A tryptophan on a helix of RimM, a bacterial ribosome maturation factor, marks a site where aromatic and aliphatic side chains lie among charged ones. The binder here is a 65-residue minibinder that meets this site with a long loop and two helices. Every structure and binding outcome below is computed rather than measured.

Target sequence: MSNRFRNSPSHDLLHVATLGRTVGLKGDMKLNLSTDFPEQFIPNATFTLDNGKEVTLSSYNPDRELVHLKGIDTPEAAKALTNAKLFTTFEATRERCNLGEGEFFWFDLLGSKVVEGESVLGKVQEIERIGPLDYLLVATDPSLVSKGMAATFLIPYIDRFVLGTDATAKVITVEGGLDLLEAS

Starting binder: QFLLDPDNEGRSRFGRVSLFSRSPEAAELLSELMDELEGDKEGLRELRQEIREFVDEQQRRRRQQ

Structure prediction before any mutation:
Amino acid sequence: MSNRFRNSPSHDLLHVATLGRTVGLKGDMKLNLSTDFPEQFIPNATFTLDNGKEVTLSSYNPDRELVHLKGIDTPEAAKALTNAKLFTTFEATRERCNLGEGEFFWFDLLGSKVVEGESVLGKVQEIERIGPLDYLLVATDPSLVSKGMAATFLIPYIDRFVLGTDATAKVITVEGGLDLLEAS
Amino acid sequence: QFLLDPDNEGRSRFGRVSLFSRSPEAAELLSELMDELEGDKEGLRELRQEIREFVDEQQRRRRQQ
């Protein structure tokens, strides 16, 4: 329980893909995406493996779901990387990935103050994806916890509860959030 | 019901969060369910407890990996 991070360099790292089976004779591999942002897989982009080493993309064929990594030019070299995870950083994500209107990066909402009217309900501790929806896991404001309310509670990230999100100011304005907290 | 069915892939780091773009049908269904449970304090408490237990279990699994 106590020896927690001998091999964990992964603060602010995001798992974006997993390398799959080798394909062909020149080191190509399947790229199994685990990100909402496939546009980041461009030539010369760097990623970190789960062992901490960096790899550099030479090409990506989205129609065939194939990637080629620089220096991985044989099936034997590629086979050593089967099932390896690729990671990127928050900063690389901001530089290479696109958001539409009303969209936010997950990590930019963490720590946001959750407010209802003039009341502070707490701060976003985590965002949970449960089925097709996202939920704010809110760490309840200490003043409310001291009154006997739950230490954390969930707010569905939908229009029914979320009036607005200001990711720059780190404020999420809600309606009905105190009712959700009190029912927990 | 897909609103409450867990996506147990364990993908808490998916990158994009949006009110409108991913599943407007699910958002409307949850909104209707919450409205229907308004005034049913026991039903609402039970639903929230199940969702909380699911989240707590997922967080325990991630810490053990």

Each mutant is compared with the baseline, the best design so far, which is initially the starting binder. All changes are in the binder.

Is the L19→V mutant worth pursuing for binding?

Prediction: Not for binding; it is about unchanged, and L19 stays. This loop leucine rests against target Y157, I158 and V162. The valine mutant cannot be placed reliably, so its contacts cannot explain the tie.

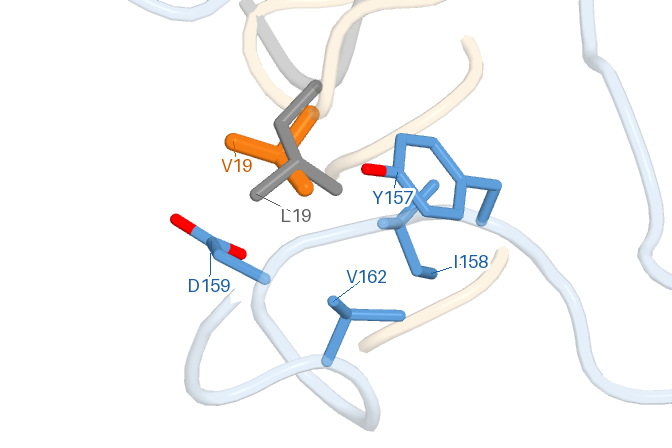
L19→V, with the old side chain gray, the new one orange, and target Y157, I158, D159 and V162 blue. The close-ups each come from a single predicted structure, whose polar contacts are dashed; the discussion ignores those that don't recur across predictions.

Can the F14→K mutant out-bind the baseline?

Prediction: No, it ties and is set aside. In the binder's loop, F14 touches target R129 and forms a backbone hydrogen bond with target D36. Lysine lies against target L14 instead, at no apparent net cost.

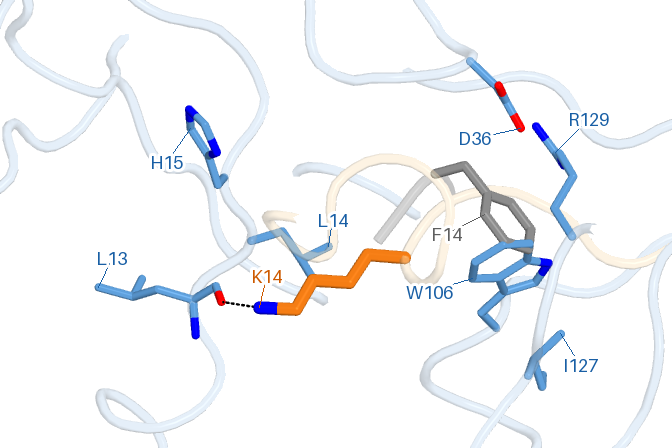
F14→K, with target residues including L14, D36, W106 and R129.

Does the F54→I mutant gain or lose affinity compared with the baseline?

Prediction: It gains affinity and becomes the baseline. Both side chains reach from helix 2 to target I130. Elsewhere, binder Q58 gains a hydrogen bond to the target's R129 backbone, while binder F14, R16 and R22 lose polar contacts. The smaller isoleucine may let the helix settle better against the target's strand.

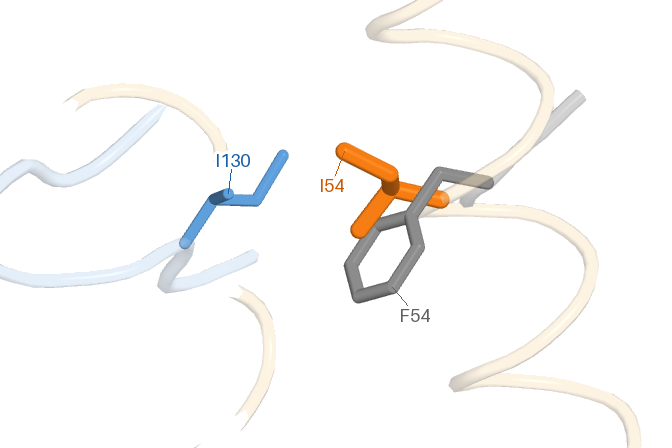
F54→I beside target I130.

Does R22→V make this a weaker binder?

Prediction: Yes, weaker, so R22 stays. This loop arginine lies against target R129 despite their like charges. Valine removes that possible repulsion but yields no dependable pose. The long side chain may help, or a branched one may suit the loop poorly.

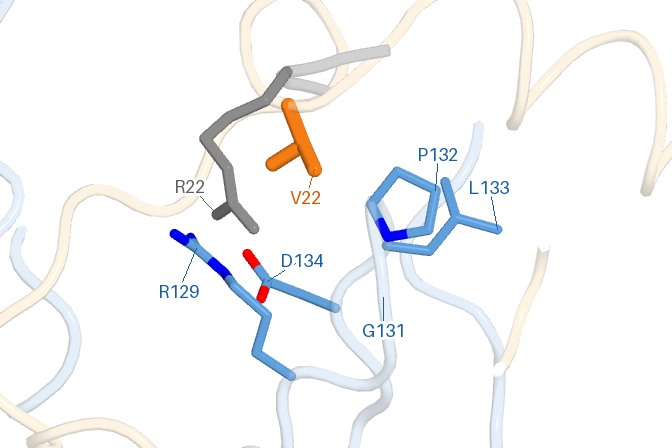
R22→V near target R129, P132 and D134.

Is the S31→M mutant worth pursuing for binding?

Prediction: No, it binds far worse. S31, on helix 1, sits against target R160. With methionine the model cannot place the binder with confidence, which suggests too little room for a long side chain.

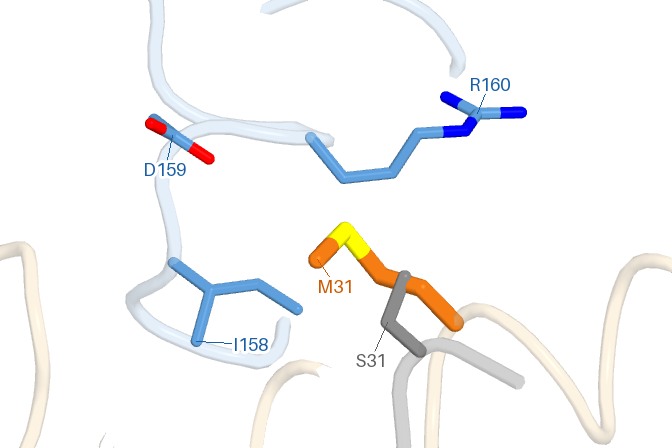
S31→M near target I158, D159 and R160.

Can the V17→F mutant out-bind the baseline?

Prediction: No, it ties, and V17 remains. This loop valine nestles among target W106, L109, I127, D134 and Y157, with its backbone bonded to that of target F104. Phenylalanine keeps all this and also reaches target L136. The largely hydrophobic pocket seems to accept extra bulk without rewarding it.

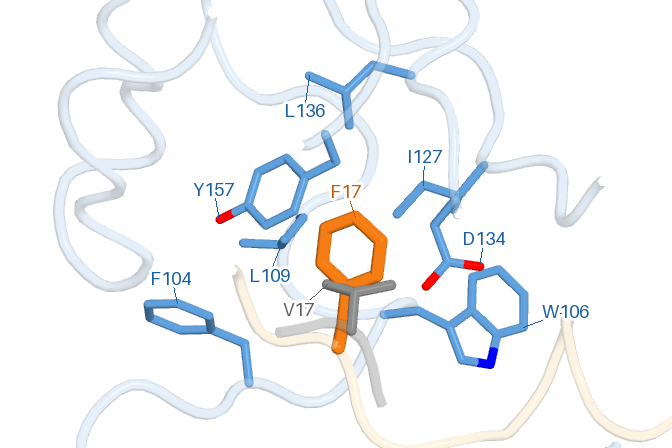
V17→F among target F104, W106, L109, I127, L136 and Y157.

Does the S21→G mutant gain or lose affinity?

Prediction: It gains affinity, and G21 joins I54 in the baseline. The serine only grazes target P132 and L133, and glycine makes no lasting contact. However, binder D7 now meets target G131, binder R22 meets target P132, and binder R16 forms a salt bridge with target E39. Glycine's backbone freedom may let the loop fit better.

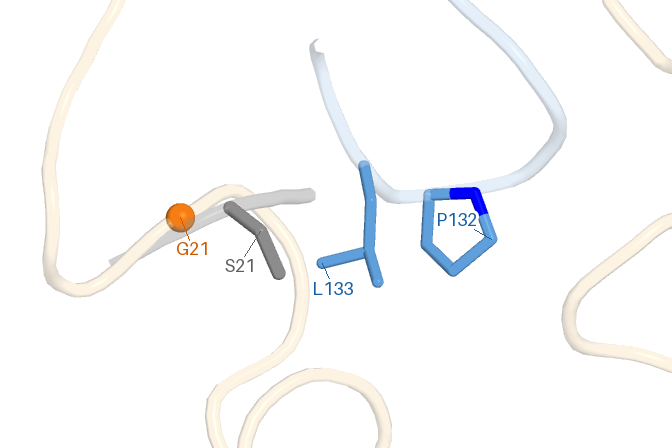
S21→G near target P132 and L133.

Does A27→Y weaken binding to the target?

Prediction: Yes, greatly, and A27 is kept. The alanine's methyl group on helix 1 sits against target I158. Tyrosine gives no trustworthy pose, probably because its ring cannot fit where the helix approaches so closely.

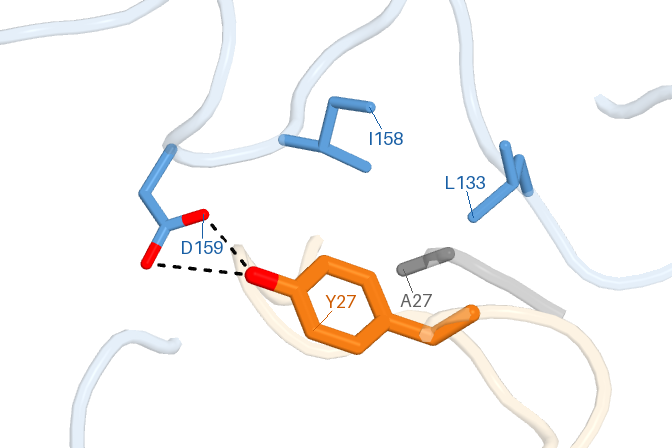
A27→Y near target L133, I158 and D159.

Is the D35→I mutant worth pursuing for binding?

Prediction: No, it binds worse. D35, on helix 1, forms a salt bridge with target R160, which the uncharged isoleucine merely brushes. The binder shifts, and its F2, D5 and D7 lose their hold on target G131 and P132. The charge pair may help position the whole binder.

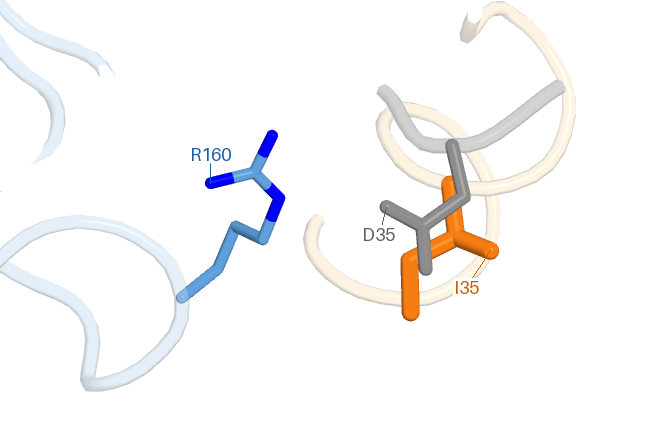
D35→I beside target R160.

Can the S31→Y mutant out-bind the baseline?

Prediction: No, it falls far short. Serine fits against target R160, whereas tyrosine leaves the pose uncertain. Since flexible methionine and aromatic tyrosine fare alike here, size is the likely problem.

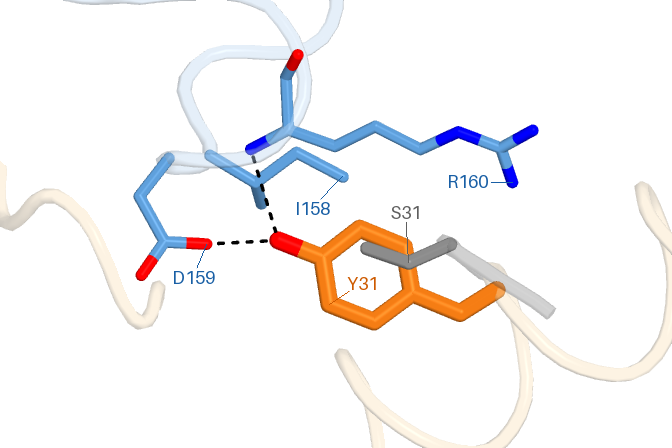
S31→Y near target I158, D159 and R160.

Does the F14→R mutant gain or lose affinity?

Prediction: Neither; affinity is about conserved, and F14 stays. In this baseline F14 touches target L14. Arginine instead lies along target R129 and hydrogen-bonds to its backbone, but the nearness of like charges may offset that bond. As with lysine, changing partners makes little difference.

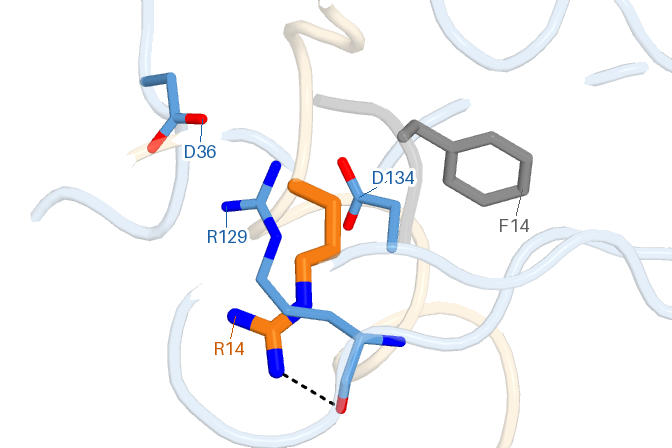
F14→R near target D36, R129 and D134, with the old binder overlaid on the new pose.

Does D7→E make this a weaker binder?

Prediction: Yes, weaker, so D7 remains. This loop aspartate rests on target G131. Glutamate has the same charge but finds no stable contact, and binder R48 loses its hydrogen bond to the target's L180 backbone. Side-chain length seems to matter here.

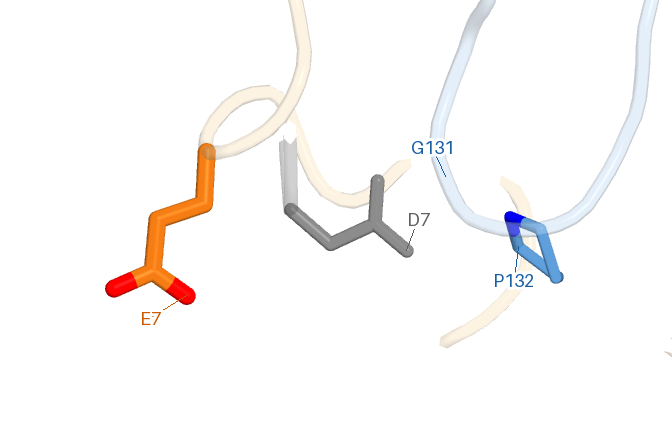
D7→E near target G131 and P132.

Is the L3→K mutant worth pursuing for binding?

Prediction: Not for binding; it is about unchanged, and L3 stays. This loop leucine only skims target I130, P132, L133 and Y135, and lysine has no consistent partner. Binder F2, D5 and D7 lose contacts with target G131 and P132, and the structures do not show why this costs so little.

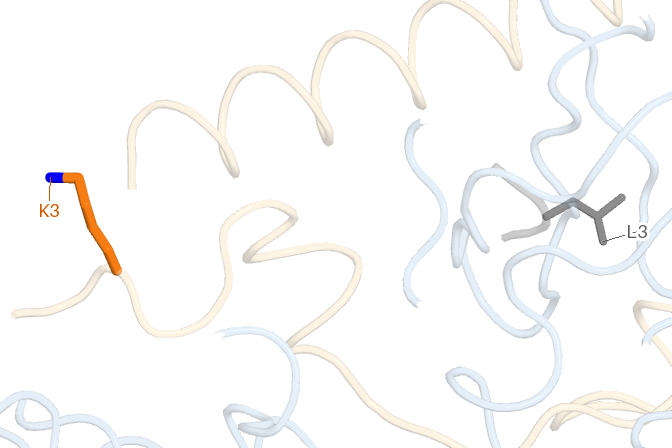
L3→K, with the old binder overlaid on the new pose and no target residue near enough to draw.

Can the R48→M mutant out-bind the baseline?

Prediction: Yes, by a wide margin, and it becomes the baseline. On helix 2, arginine touches target L180 and A183 and hydrogen-bonds to target S184 and the L180 backbone. Methionine gives up those bonds and lies against target L154 and L180, while binder R52 also comes to rest on L154. An uncharged, flexible side chain probably suits these leucines better than a charge that is costly to bury.

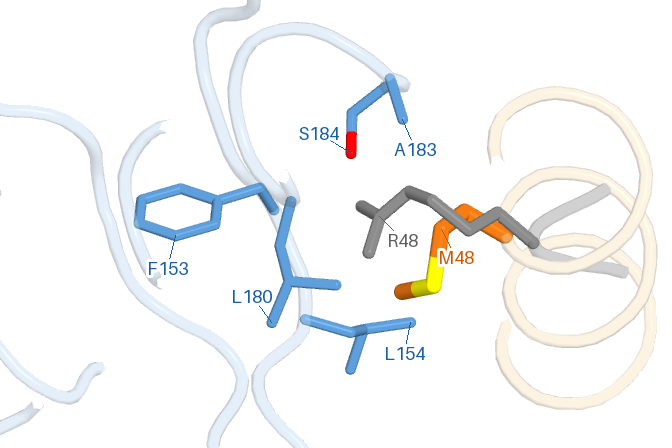
R48→M among target F153, L154, L180, A183 and S184.

Does the L19→P mutant gain or lose affinity?

Prediction: Neither; affinity holds about level, and L19 is kept. Proline retains leucine's contacts with target Y157, I158 and D159, loses target V162, and adds a backbone hydrogen bond with D159. Gains and losses elsewhere may likewise balance.

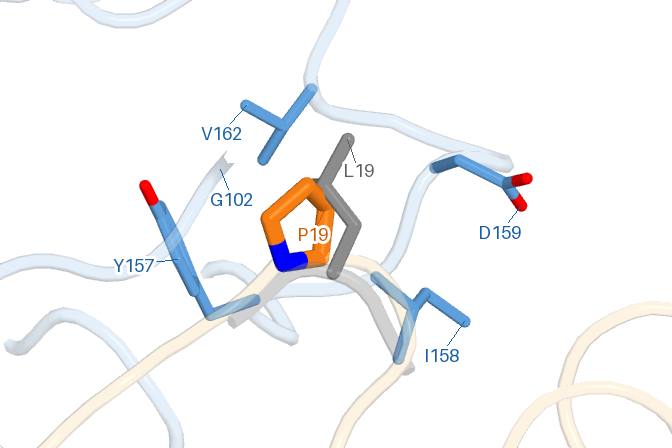
L19→P near target Y157, I158, D159 and V162.

Does G10→P weaken binding to the target?

Prediction: No, binding is about unchanged, and G10 stays. The loop glycine has no regular partner, while proline touches target R129. Binder S12 gains contact with target S34, but binder V17 loses target I127. New contacts need not bring a net benefit.

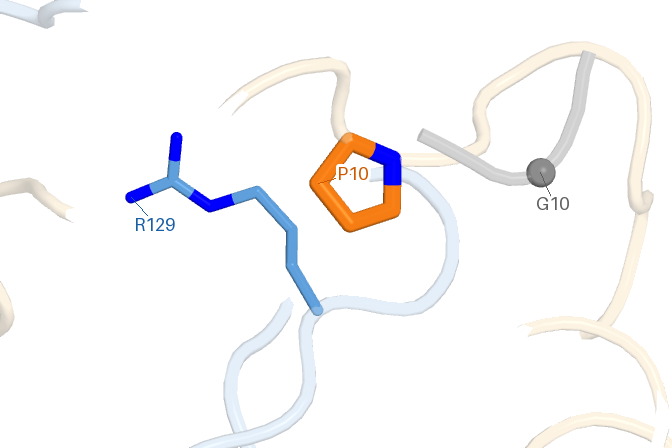
G10→P beside target R129, with the old binder overlaid on the new pose.

Is the F20→E mutant worth pursuing for binding?

Prediction: Not for binding; it roughly matches the baseline and is not kept. F20 hardly reaches target L133, and glutamate only brushes target P132 and L133. Binder R22 gains hydrogen bonds to their backbones, while binder V17 and S31 lose contacts. This loop side chain appears peripheral.

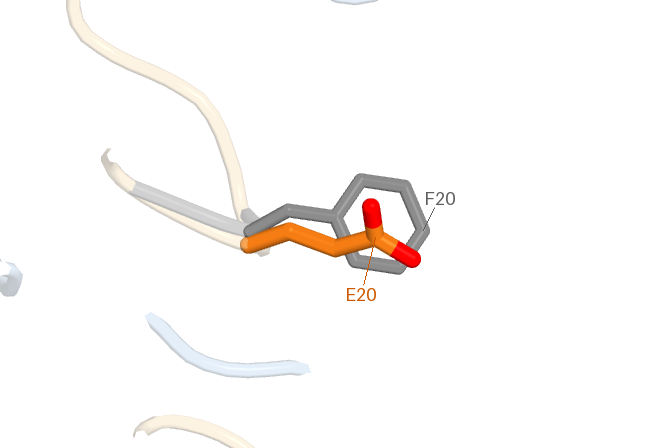
F20→E, with no target residue near enough to draw.

The best design overall carries S21→G/R48→M/F54→I and is predicted to bind far better than the starting binder, with a confidently modelled interface.

Final binder: QFLLDPDNEGRSRFGRVSLFGRSPEAAELLSELMDELEGDKEGLRELMQEIREIVDEQQRRRRQQ

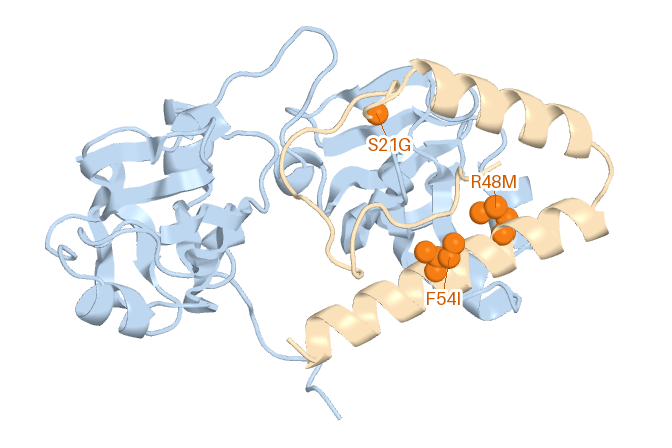
The final complex, with the target pale blue, the binder pale orange, and the changes S21→G/R48→M/F54→I as orange spheres.

The predictions favor a binder whose loop pairs its backbone with target F104 and W106, sets a hydrophobic side chain at position 17 beside that tryptophan, and offers R16 to target E39 and E103. The loop does better with glycine at 21, and with aspartate at 7 and arginine at 22 left in place. Helix 1 is best served by small residues at 27 and 31 and an acid at 35 facing target R160, while its L30 and M34 cover hydrophobic surface around target I158 and F161. On helix 2, the favored residues are methionine at 48, against target L154 and L180, and isoleucine at 54, against target I130.

Binder positions 3, 10, 14, 17, 19 and 20 take the changes tried without predicted gain. The predictions argue against removing the charge at 35, lengthening the acid at 7 or putting valine at 22, and most strongly against bulk at 27 or 31.